A lone tryptophan, carried on a strand, marked the binding site on the bacterial cation tolerance protein CutA, a surface that also took in helices and loops. The binder was an antibody Fv. All structures and binding effects reported here were predicted by computation, and none was measured experimentally.

Target sequence: MTDTAIVVLCAVGGRDEASGIARALVERRLAACVQMTPIESWYRWDGAVQHETEAMLHIKTMRSRFAQLCETIESLHSYDVPEIVALPITDASPRYLEWVRQSVC

Starting Fv: VH: EVQLVQSGAEVKKPGSSVKVSCKASGYTLNRGKLSWVRQAPGQGLEWMGVIILTSGTTNYAQKFQGRVTITADESTSTAYMELSSLRSEDTAVYYCARYYKQGKIVEIYWGQGTLVTVSS VL: NFMLTQPHSVSESPGKTVTISCTRSSGSITDNYVQWYQQRPGSAPTTVIYEHDKRPSGVPDRFSGSIDSSSNSASLTISGLKTEDEADYYCQSQDIITGEYVFGGGTKLTVL

Predicted starting complex, target first:
């Protein structure tokens, strides 16, 4: 199975929590880079449409790290069902891609 | 009304095991995180471990790794903490605590505690 | 793991305000949320503050929490002290590297 670079999207309810998760992932070499953007979310939960102001983590890593990354996020994340979704990076500049790979080896 | 009701006090001998139960009333134990926390006489709170109820994934404090097992049975809405190779310093009150959060929805409950006495 | 250091005891008169500190030994107090628990004598703990400064339903608004990154500490403030506030108070946070939950040593509040 070919190891590929991925972006993992993870929604987090608060900025301090998101920052802590981001630091943990980088320190444990489960991500090369984590970026945070503010988001608004609408979703159905417990029989009603919910609206939340949240933080989105954009996590750059390799596919081979995904299982451990999920375990780490789940242990730190306050949500019962946290959003953790991987998207393949189809193209990246070669020096950036090599840096990502080296950062999580 | 949601409550966490724990099993009754136990007296155990050194070297044996104890299994403390924590039963949820008013809902099914199938979501959130459930921790076990203990308190030796006259001492502070000490975290032992947690189970993530949706996945069954556990994380144990290093001090208890290899001696503690945390499980949950959704069909009976009951969580368990089993501590093996008991010593006198394991004499404590053992608490379960459940935390659930999704967005703004938050549920935080503590059990009443279970005294476990380890003596010869 | 880091340590959370609390004063062993504090005392104050009814109607006054008390602040209980919780200082983190390594890493930043902002690395993860701080919770506060109240434990009255002979009773189970209850949660009075979660996520730094939020109160669960049923907790009076005279309980407040804060953090201060410059002193690397969290604080629980109780205003309008009542005799029923006499209890042990524990701060708690999670270590983002180990995933372990860390409690402070506890503070005995006496209301004189």
């Amino acid at each position: 199975m070919t190891d590929t670079a991925i972006v993992v999207l993870c929604a987090v309810g608060g900025r301090d929590e998101a920052s802590g998760i981001a630091r943990a992932l980088v320190e444990r070499r489960l991500a090369a880079c984590v970026q945070m953007t503010p988001i608004e979310s609408w979703y159905r939960w417990d029989g009603a449409v919910q609206h939340e102001t949240e933080a989105m983590l954009h996590i750059k890593t390799m596919r081979s790290r995904f299982a451990q990354l999920c375990e780490t996020i789940e242990s730190l994340h306050s949500y019962d069902v946290p959003e953790i979704v991987a998207l393949p990076i189809t193209d990246a500049s070669p020096r950036y891609l090599e840096w990502v790979r080296q950062s999580v080896c | 009304e949601v409550q966490l009701v724990q099993s009754g006090a136990e007296v155990k001998k050194p070297g044996s095991s104890v299994k403390v139960s924590c039963k949820a009333s008013g809902y099914t134990l199938n979501r959130g995180k459930l921790s076990w926390v203990r308190q030796a006489p006259g001492q502070g709170l000490e975290w032992m471990g947690v189970i993530i109820l949706t996945s069954g994934t556990t994380n144990y404090a290093q001090k208890f790794q290899g001696r503690v097992t945390i499980t949950a049975d959704e069909s009976t809405s009951t969580a368990y903490m089993e501590l093996s190779s008991l010593r006198s310093e394991d004499t404590a009150v053992y608490y379960c605590a459940r935390y659930y959060k999704q967005g703004k929805i938050v549920e935080i409950y503590w059990g009443q505690g279970t005294l476990v006495t380890v003596s010869s | 793991n880091f340590m959370l250091t609390q004063p062993h005891s504090v005392s104050e008169s009814p109607g006054k305000t008390v602040t209980i500190s919780c200082t983190r030994s390594s890493g930043s107090i902002t690395d993860n949320y701080v919770q506060w628990y109240q434990q009255r004598p002979g009773s189970a703990p209850t949660t009075v503050i979660y996520e730094h400064d939020k109160r669960p339903s049923g907790v009076p608004d005279r309980f407040s929490g804060s953090i201060d990154s410059s002193s690397n500490s969290a604080s629980l403030t109780i205003s309008g002290l009542k005799t029923e506030d006499e209890a042990d108070y524990y701060c708690q946070s999670q270590d983002i590297i180990t995933g372990e939950y860390v409690f402070g040593g506890g503070t005995k509040l006496t209301v004189l």

Binder residues are marked HC (heavy chain) or LC (light chain) and numbered sequentially along each chain; unmarked residues belong to CutA. Initially, CDR-H3 lay against W45 and the loop from S78 to V81, while the LC met helical residues. Each mutant was made from, and compared with, the best design so far, termed the incumbent.

## Mutant 1

K to S at HC position 101 was predicted to impair binding. Serine kept the backbone hydrogen bond with D80 but lost lysine's packing against S78 and Y79. New LC contacts with D16 and E17 apparently did not compensate.

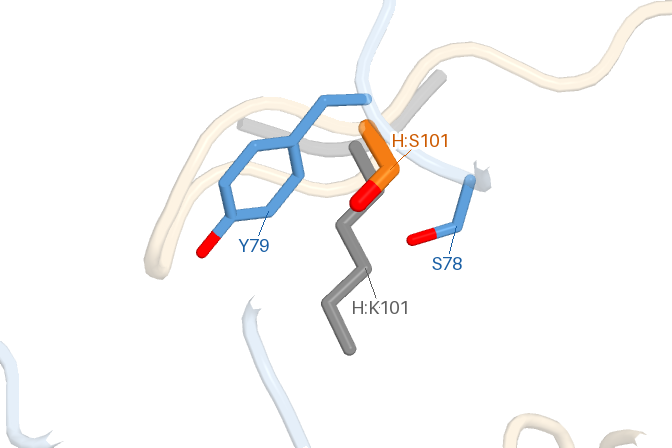
K to S at HC position 101 beside S78 and Y79, with the old side chain gray, the new one orange and target residues blue. Each close-up shows one of several predicted models, with close polar atoms joined by dashes; some don't hold up in repeat predictions, and the text doesn't count them.

## Mutant 2

Three HC substitutions, G to Y at position 32, Y to S at 100 and G to F at 103, left predicted affinity about level. Phenylalanine settled against Y43, E52, E54 and Y79, while hydrogen bonds from HC 32 to D80 and HC 100 to W45 disappeared. Gains and losses may have cancelled.

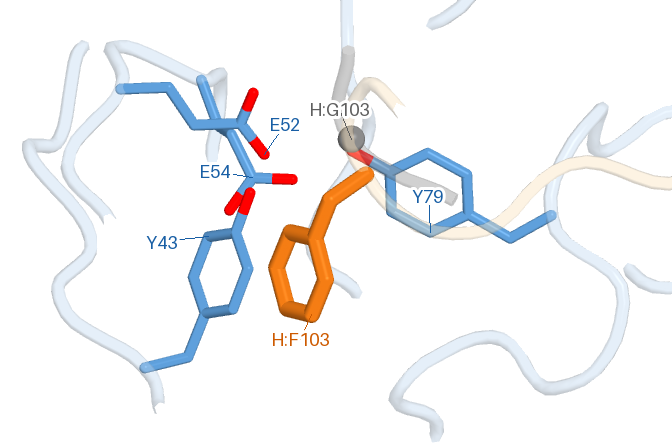
G to F at HC position 103, with Y43, E52, E54 and Y79.

## Mutant 3

K to P at HC position 104 was predicted to be tolerated. Proline, which lacks an amide hydrogen, gave up the backbone hydrogen bond and packing with E52, suggesting that neither contributed much.

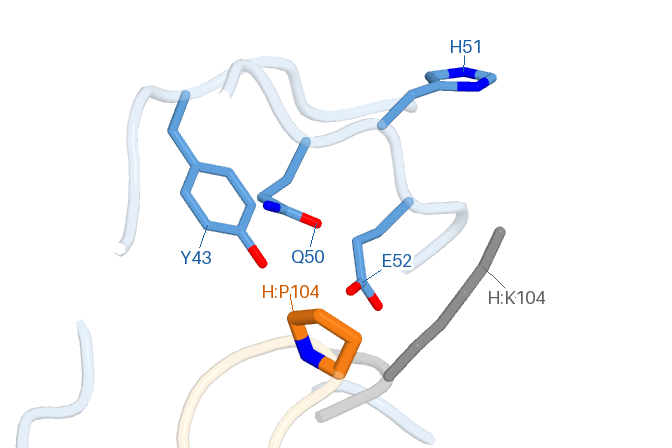
K to P at HC position 104, near Y43, Q50 and E52.

## Mutant 4

With K to M at HC position 101, Q to N at 102 and G to L at 103, predicted affinity fell sharply. HC K101 and HC Q102 had bonded to the backbone of the D80 loop. That pairing may have been disturbed, but the mutant could not be placed reliably on CutA.

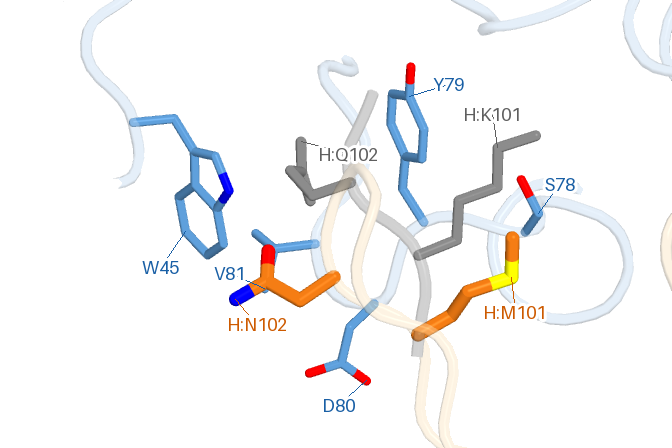
K to M at HC position 101 and Q to N at 102, with W45 and S78 to V81.

## Mutant 5

T to R at HC position 54, K to Y at 101 and Q to K at 102 were together predicted to destabilize the complex greatly. No trustworthy structure emerged. Lysine cannot both donate and accept hydrogen bonds as glutamine does, one possible cause among the three changes.

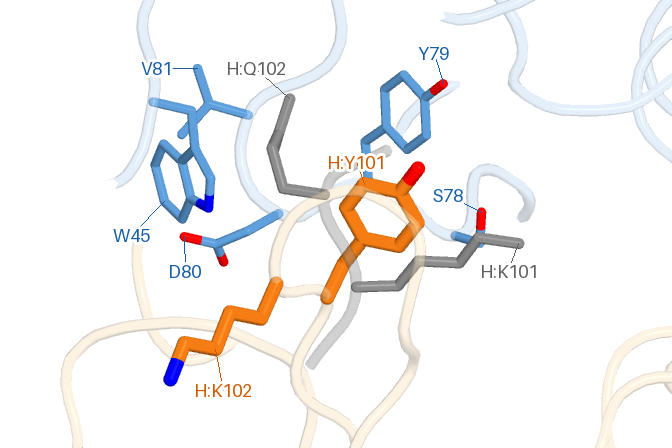
K to Y at HC position 101 and Q to K at 102, with W45 and S78 to V81.

## Mutant 6

K to S at HC position 104 made little difference to predicted binding. Serine retained the backbone bond to E52 and replaced lysine's packing with another hydrogen bond, again implying a permissive position.

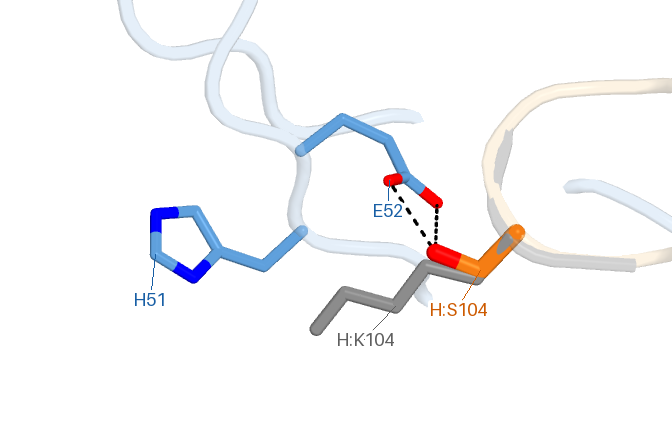
K to S at HC position 104, beside H51 and E52.

## Mutant 7

R to K at HC position 31, K to G at HC 33 and I to E at LC 97 were predicted to be severely damaging. The original residues had formed, respectively, a salt bridge with D46, bonds to the E74 and H77 backbone, and packing against E27. Glycine cannot reach as lysine does, and glutamate might repel E27, although the mutant's binding geometry remained uncertain.

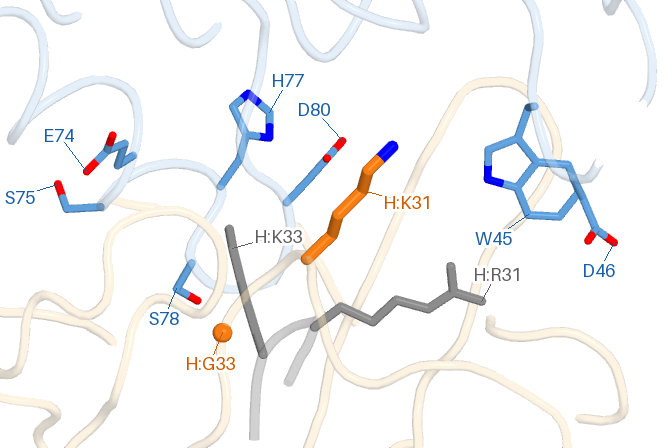
R to K at HC position 31 and K to G at 33, with D46, E74, H77 and their neighbours.

## Mutant 8

G to Y at HC position 103 was predicted to boost binding, and this mutant became the incumbent. Where glycine had only grazed the surface, tyrosine packed against Y43, E52, E54 and Y79, and HC I105 gained contact with W45. Filling this space probably outweighed the loss of the HC Y100 bond to W45 and of HC Q102 packing with Y79.

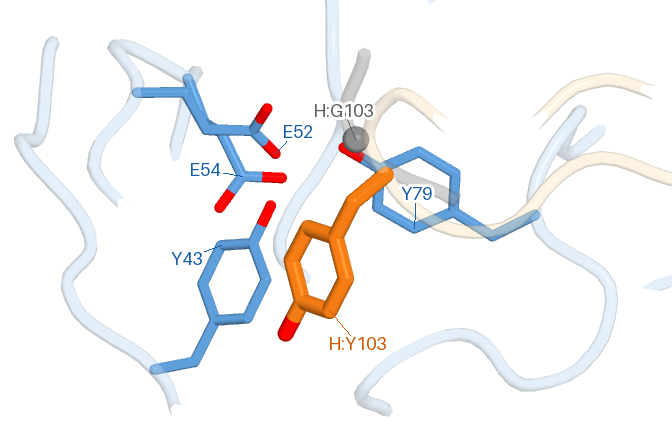
G to Y at HC position 103, among Y43, E52, E54 and Y79.

## Mutant 9

After H to K at LC position 52, predicted affinity held steady. A hydrogen bond to D16 became a salt bridge, whose attraction may have been offset by the cost of stripping water from the charges.

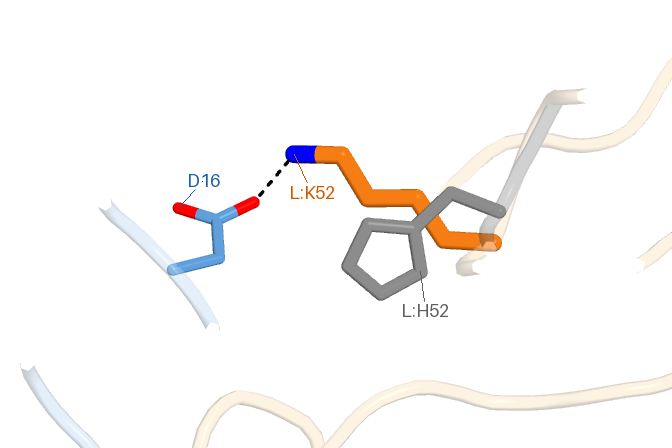
H to K at LC position 52, beside D16.

## Mutant 10

K to S at HC position 33, Q to I at LC 94 and D to N at LC 95 were predicted to diminish binding greatly. None of the new residues held a stable contact. Bonds from HC K33 to the E74, S75 and H77 backbone vanished, as did that from LC Q94 to S75, plausibly because serine was too short and isoleucine had no side-chain donor.

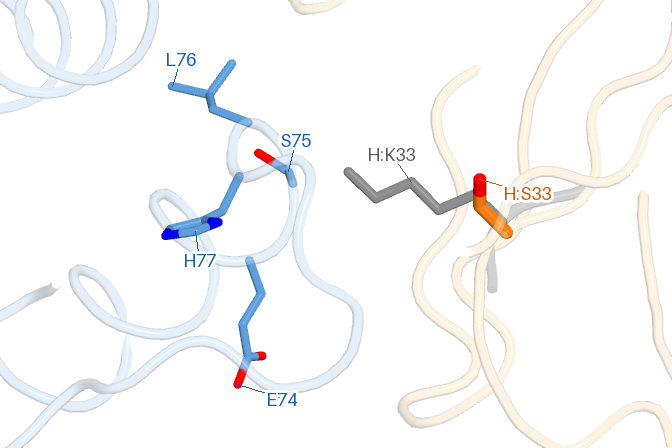
K to S at HC position 33, with E74 to H77.

## Mutant 11

K to S at HC position 101, now alongside HC Y103, was again predicted to impair binding. Contacts with S78 and D80 survived, but packing against Y79 was lost, and HC Y103 no longer packed against E52. Both serine mutants thus pointed to a role for lysine's long aliphatic stem against Y79.

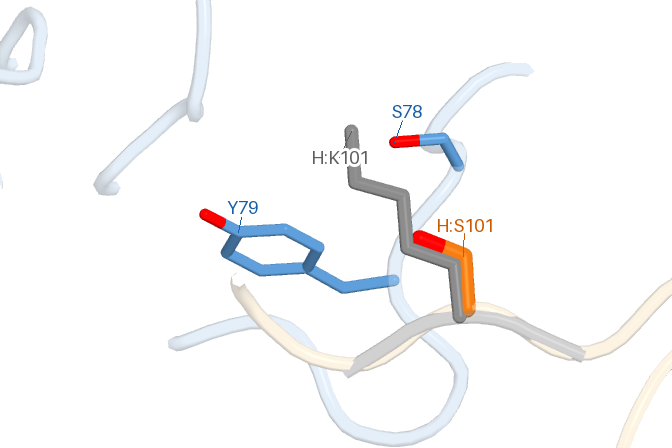
K to S at HC position 101, beside S78 and Y79.

## Mutant 12

S to A at LC position 28 was predicted to be neutral. Neither residue made lasting contact with CutA, so the hydroxyl presumably had little to contribute.

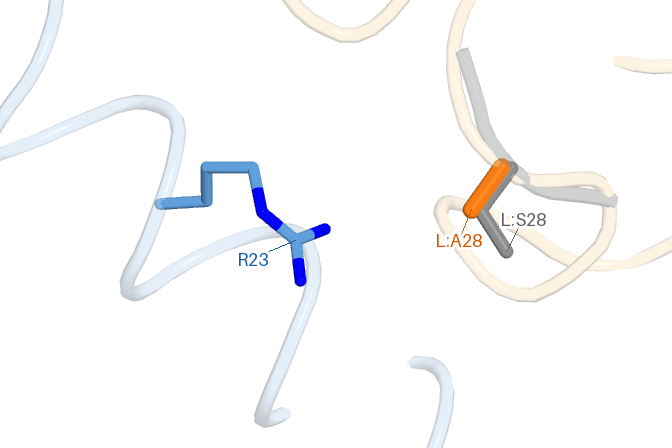
S to A at LC position 28, with R23.

## Mutant 13

Combining Y to A at HC position 103, T to V at LC 30 and Y to N at LC 33 made predicted affinity fall. Alanine reached only Y43, and asparagine kept the hydrogen bond to E17 without the ring's packing. LC E51 also came close to the like-charged E17. Any of these changes could have contributed.

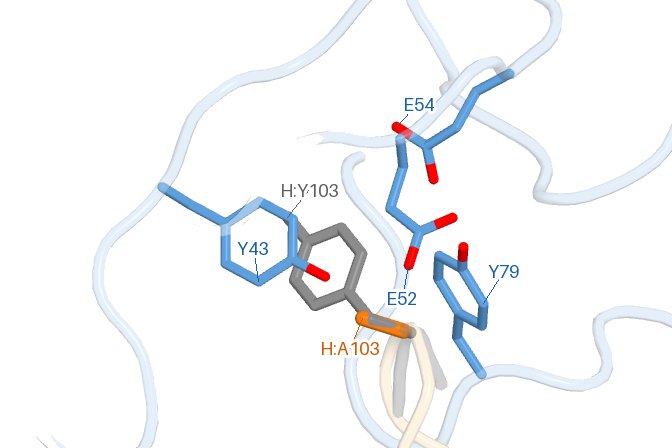
Y to A at HC position 103, with Y43, E52, E54 and Y79.

## Mutant 14

Y to F at HC position 103 was predicted to be tolerated. Phenylalanine covered the same four target residues, suggesting that tyrosine's benefit came from its bulk and did not require the hydroxyl.

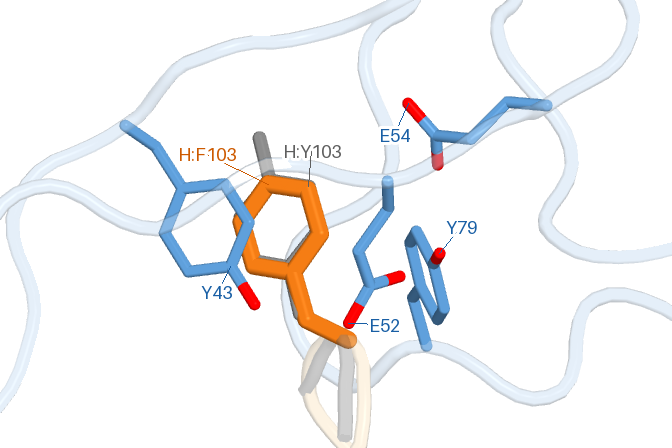
Y to F at HC position 103, among Y43, E52, E54 and Y79.

## Mutant 15

L to R at HC position 53, T to D at LC 30 and G to L at LC 99 were predicted to stabilize the complex, and all three were carried forward. Leucine added packing against S75 and L76, whereas arginine made no persistent contact and aspartate sat near the like-charged D16. Elsewhere, HC T54 met D80 and HC N59 bonded to S75, while HC Y103 lost its packing with E52 and LC I96 its backbone bond to R28. Leucine was a plausible contributor but was never tested alone.

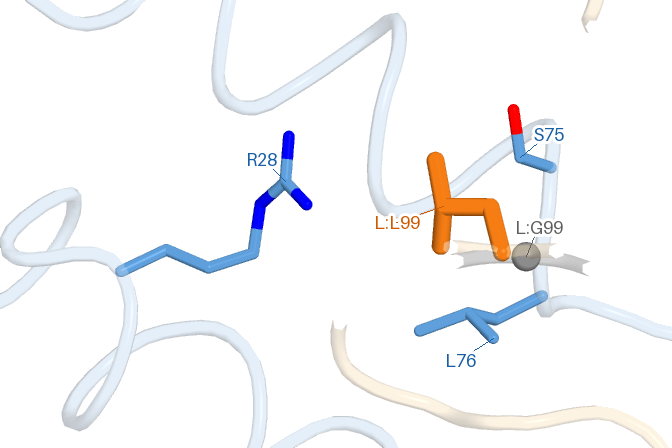
G to L at LC position 99, with R28, S75 and L76.

## Mutant 16

With G to I at HC position 32, Y to M at 103 and I to V at 105, predicted affinity fell steeply. The contacts did not explain this: the bond to D80 and packing against Y43, Y79 and W45 all persisted, and new contacts formed with E54 and E74.

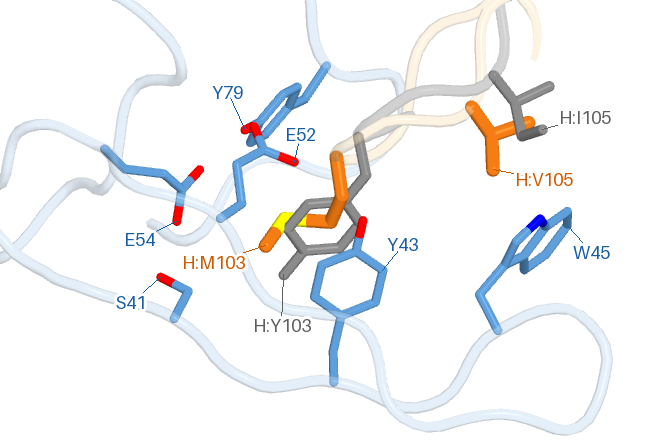
Y to M at HC position 103 and I to V at 105, near Y43, W45, E54 and Y79.

## Mutant 17

Y to R at HC position 103 left predicted binding essentially unchanged. Arginine lay against Y43, W45 and Y79 and formed a salt bridge with E54, while HC T54 lost its packing with D80. Its long chain and flat guanidinium group apparently stood in for the ring.

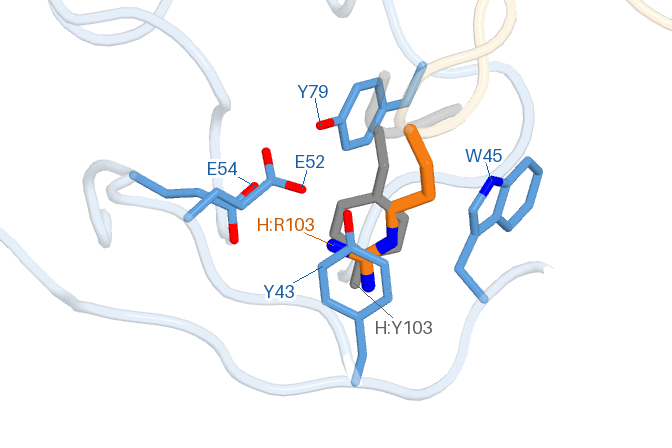
Y to R at HC position 103, with Y43, W45, E54 and Y79.

## Mutant 18

I to T at HC position 105 was predicted to improve binding and was retained. Nonpolar packing against W45 gave way to a hydrogen bond, a reminder that tryptophan can also engage a polar partner. LC D30 no longer sat close to D16, which may have helped, although the LC H52 bond to D16 and LC I96 packing with G20 were lost.

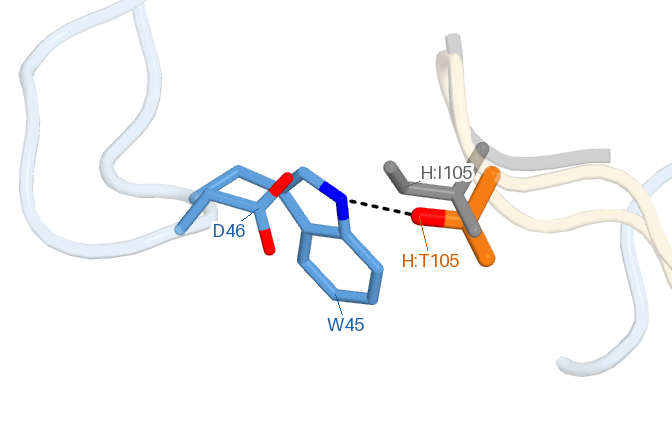
I to T at HC position 105, beside W45 and D46.

## The resulting design

Mutant 18 was the best design overall, with predicted affinity far above that of the starting Fv. It carried L to R at HC position 53, G to Y at HC 103, I to T at HC 105, T to D at LC 30 and G to L at LC 99, and its interface was modelled with confidence.

Final Fv: VH: EVQLVQSGAEVKKPGSSVKVSCKASGYTLNRGKLSWVRQAPGQGLEWMGVIIRTSGTTNYAQKFQGRVTITADESTSTAYMELSSLRSEDTAVYYCARYYKQYKTVEIYWGQGTLVTVSS VL: NFMLTQPHSVSESPGKTVTISCTRSSGSIDDNYVQWYQQRPGSAPTTVIYEHDKRPSGVPDRFSGSIDSSSNSASLTISGLKTEDEADYYCQSQDIITLEYVFGGGTKLTVL

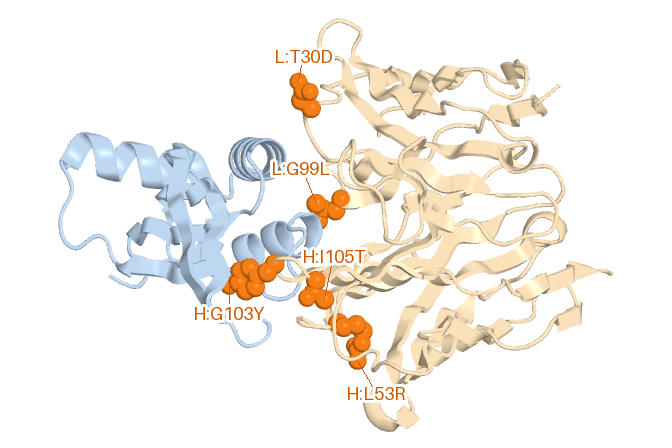
The final complex, with CutA pale blue, the Fv pale orange and side chains that differ from the start as orange spheres.

## What the predictions favored

The predictions favored hydrogen bonding to the target backbone between E74 and V81. Long polar side chains at HC K33, HC Q102 and LC Q94 supplied such bonds, while HC K101 paired its own backbone with D80 and laid its stem along S78 and Y79. Around this core, they favored a large, flat-ended side chain at HC 103 against Y43 and Y79 (tyrosine, phenylalanine or arginine) and a small hydrogen-bonding threonine at HC 105 beside W45. On the helices, the best design placed aliphatic residues at LC 96, 97 and 99 and paired LC D31 with R23.

Changes at HC 104, LC 28 and LC 52 made little predicted difference, and added salt bridges brought no clear gain. The predictions argued against shortening HC K101 to serine and against combined substitutions that removed HC K33 or HC Q102, or put alanine or methionine in place of HC Y103, although those combinations did not isolate a single cause.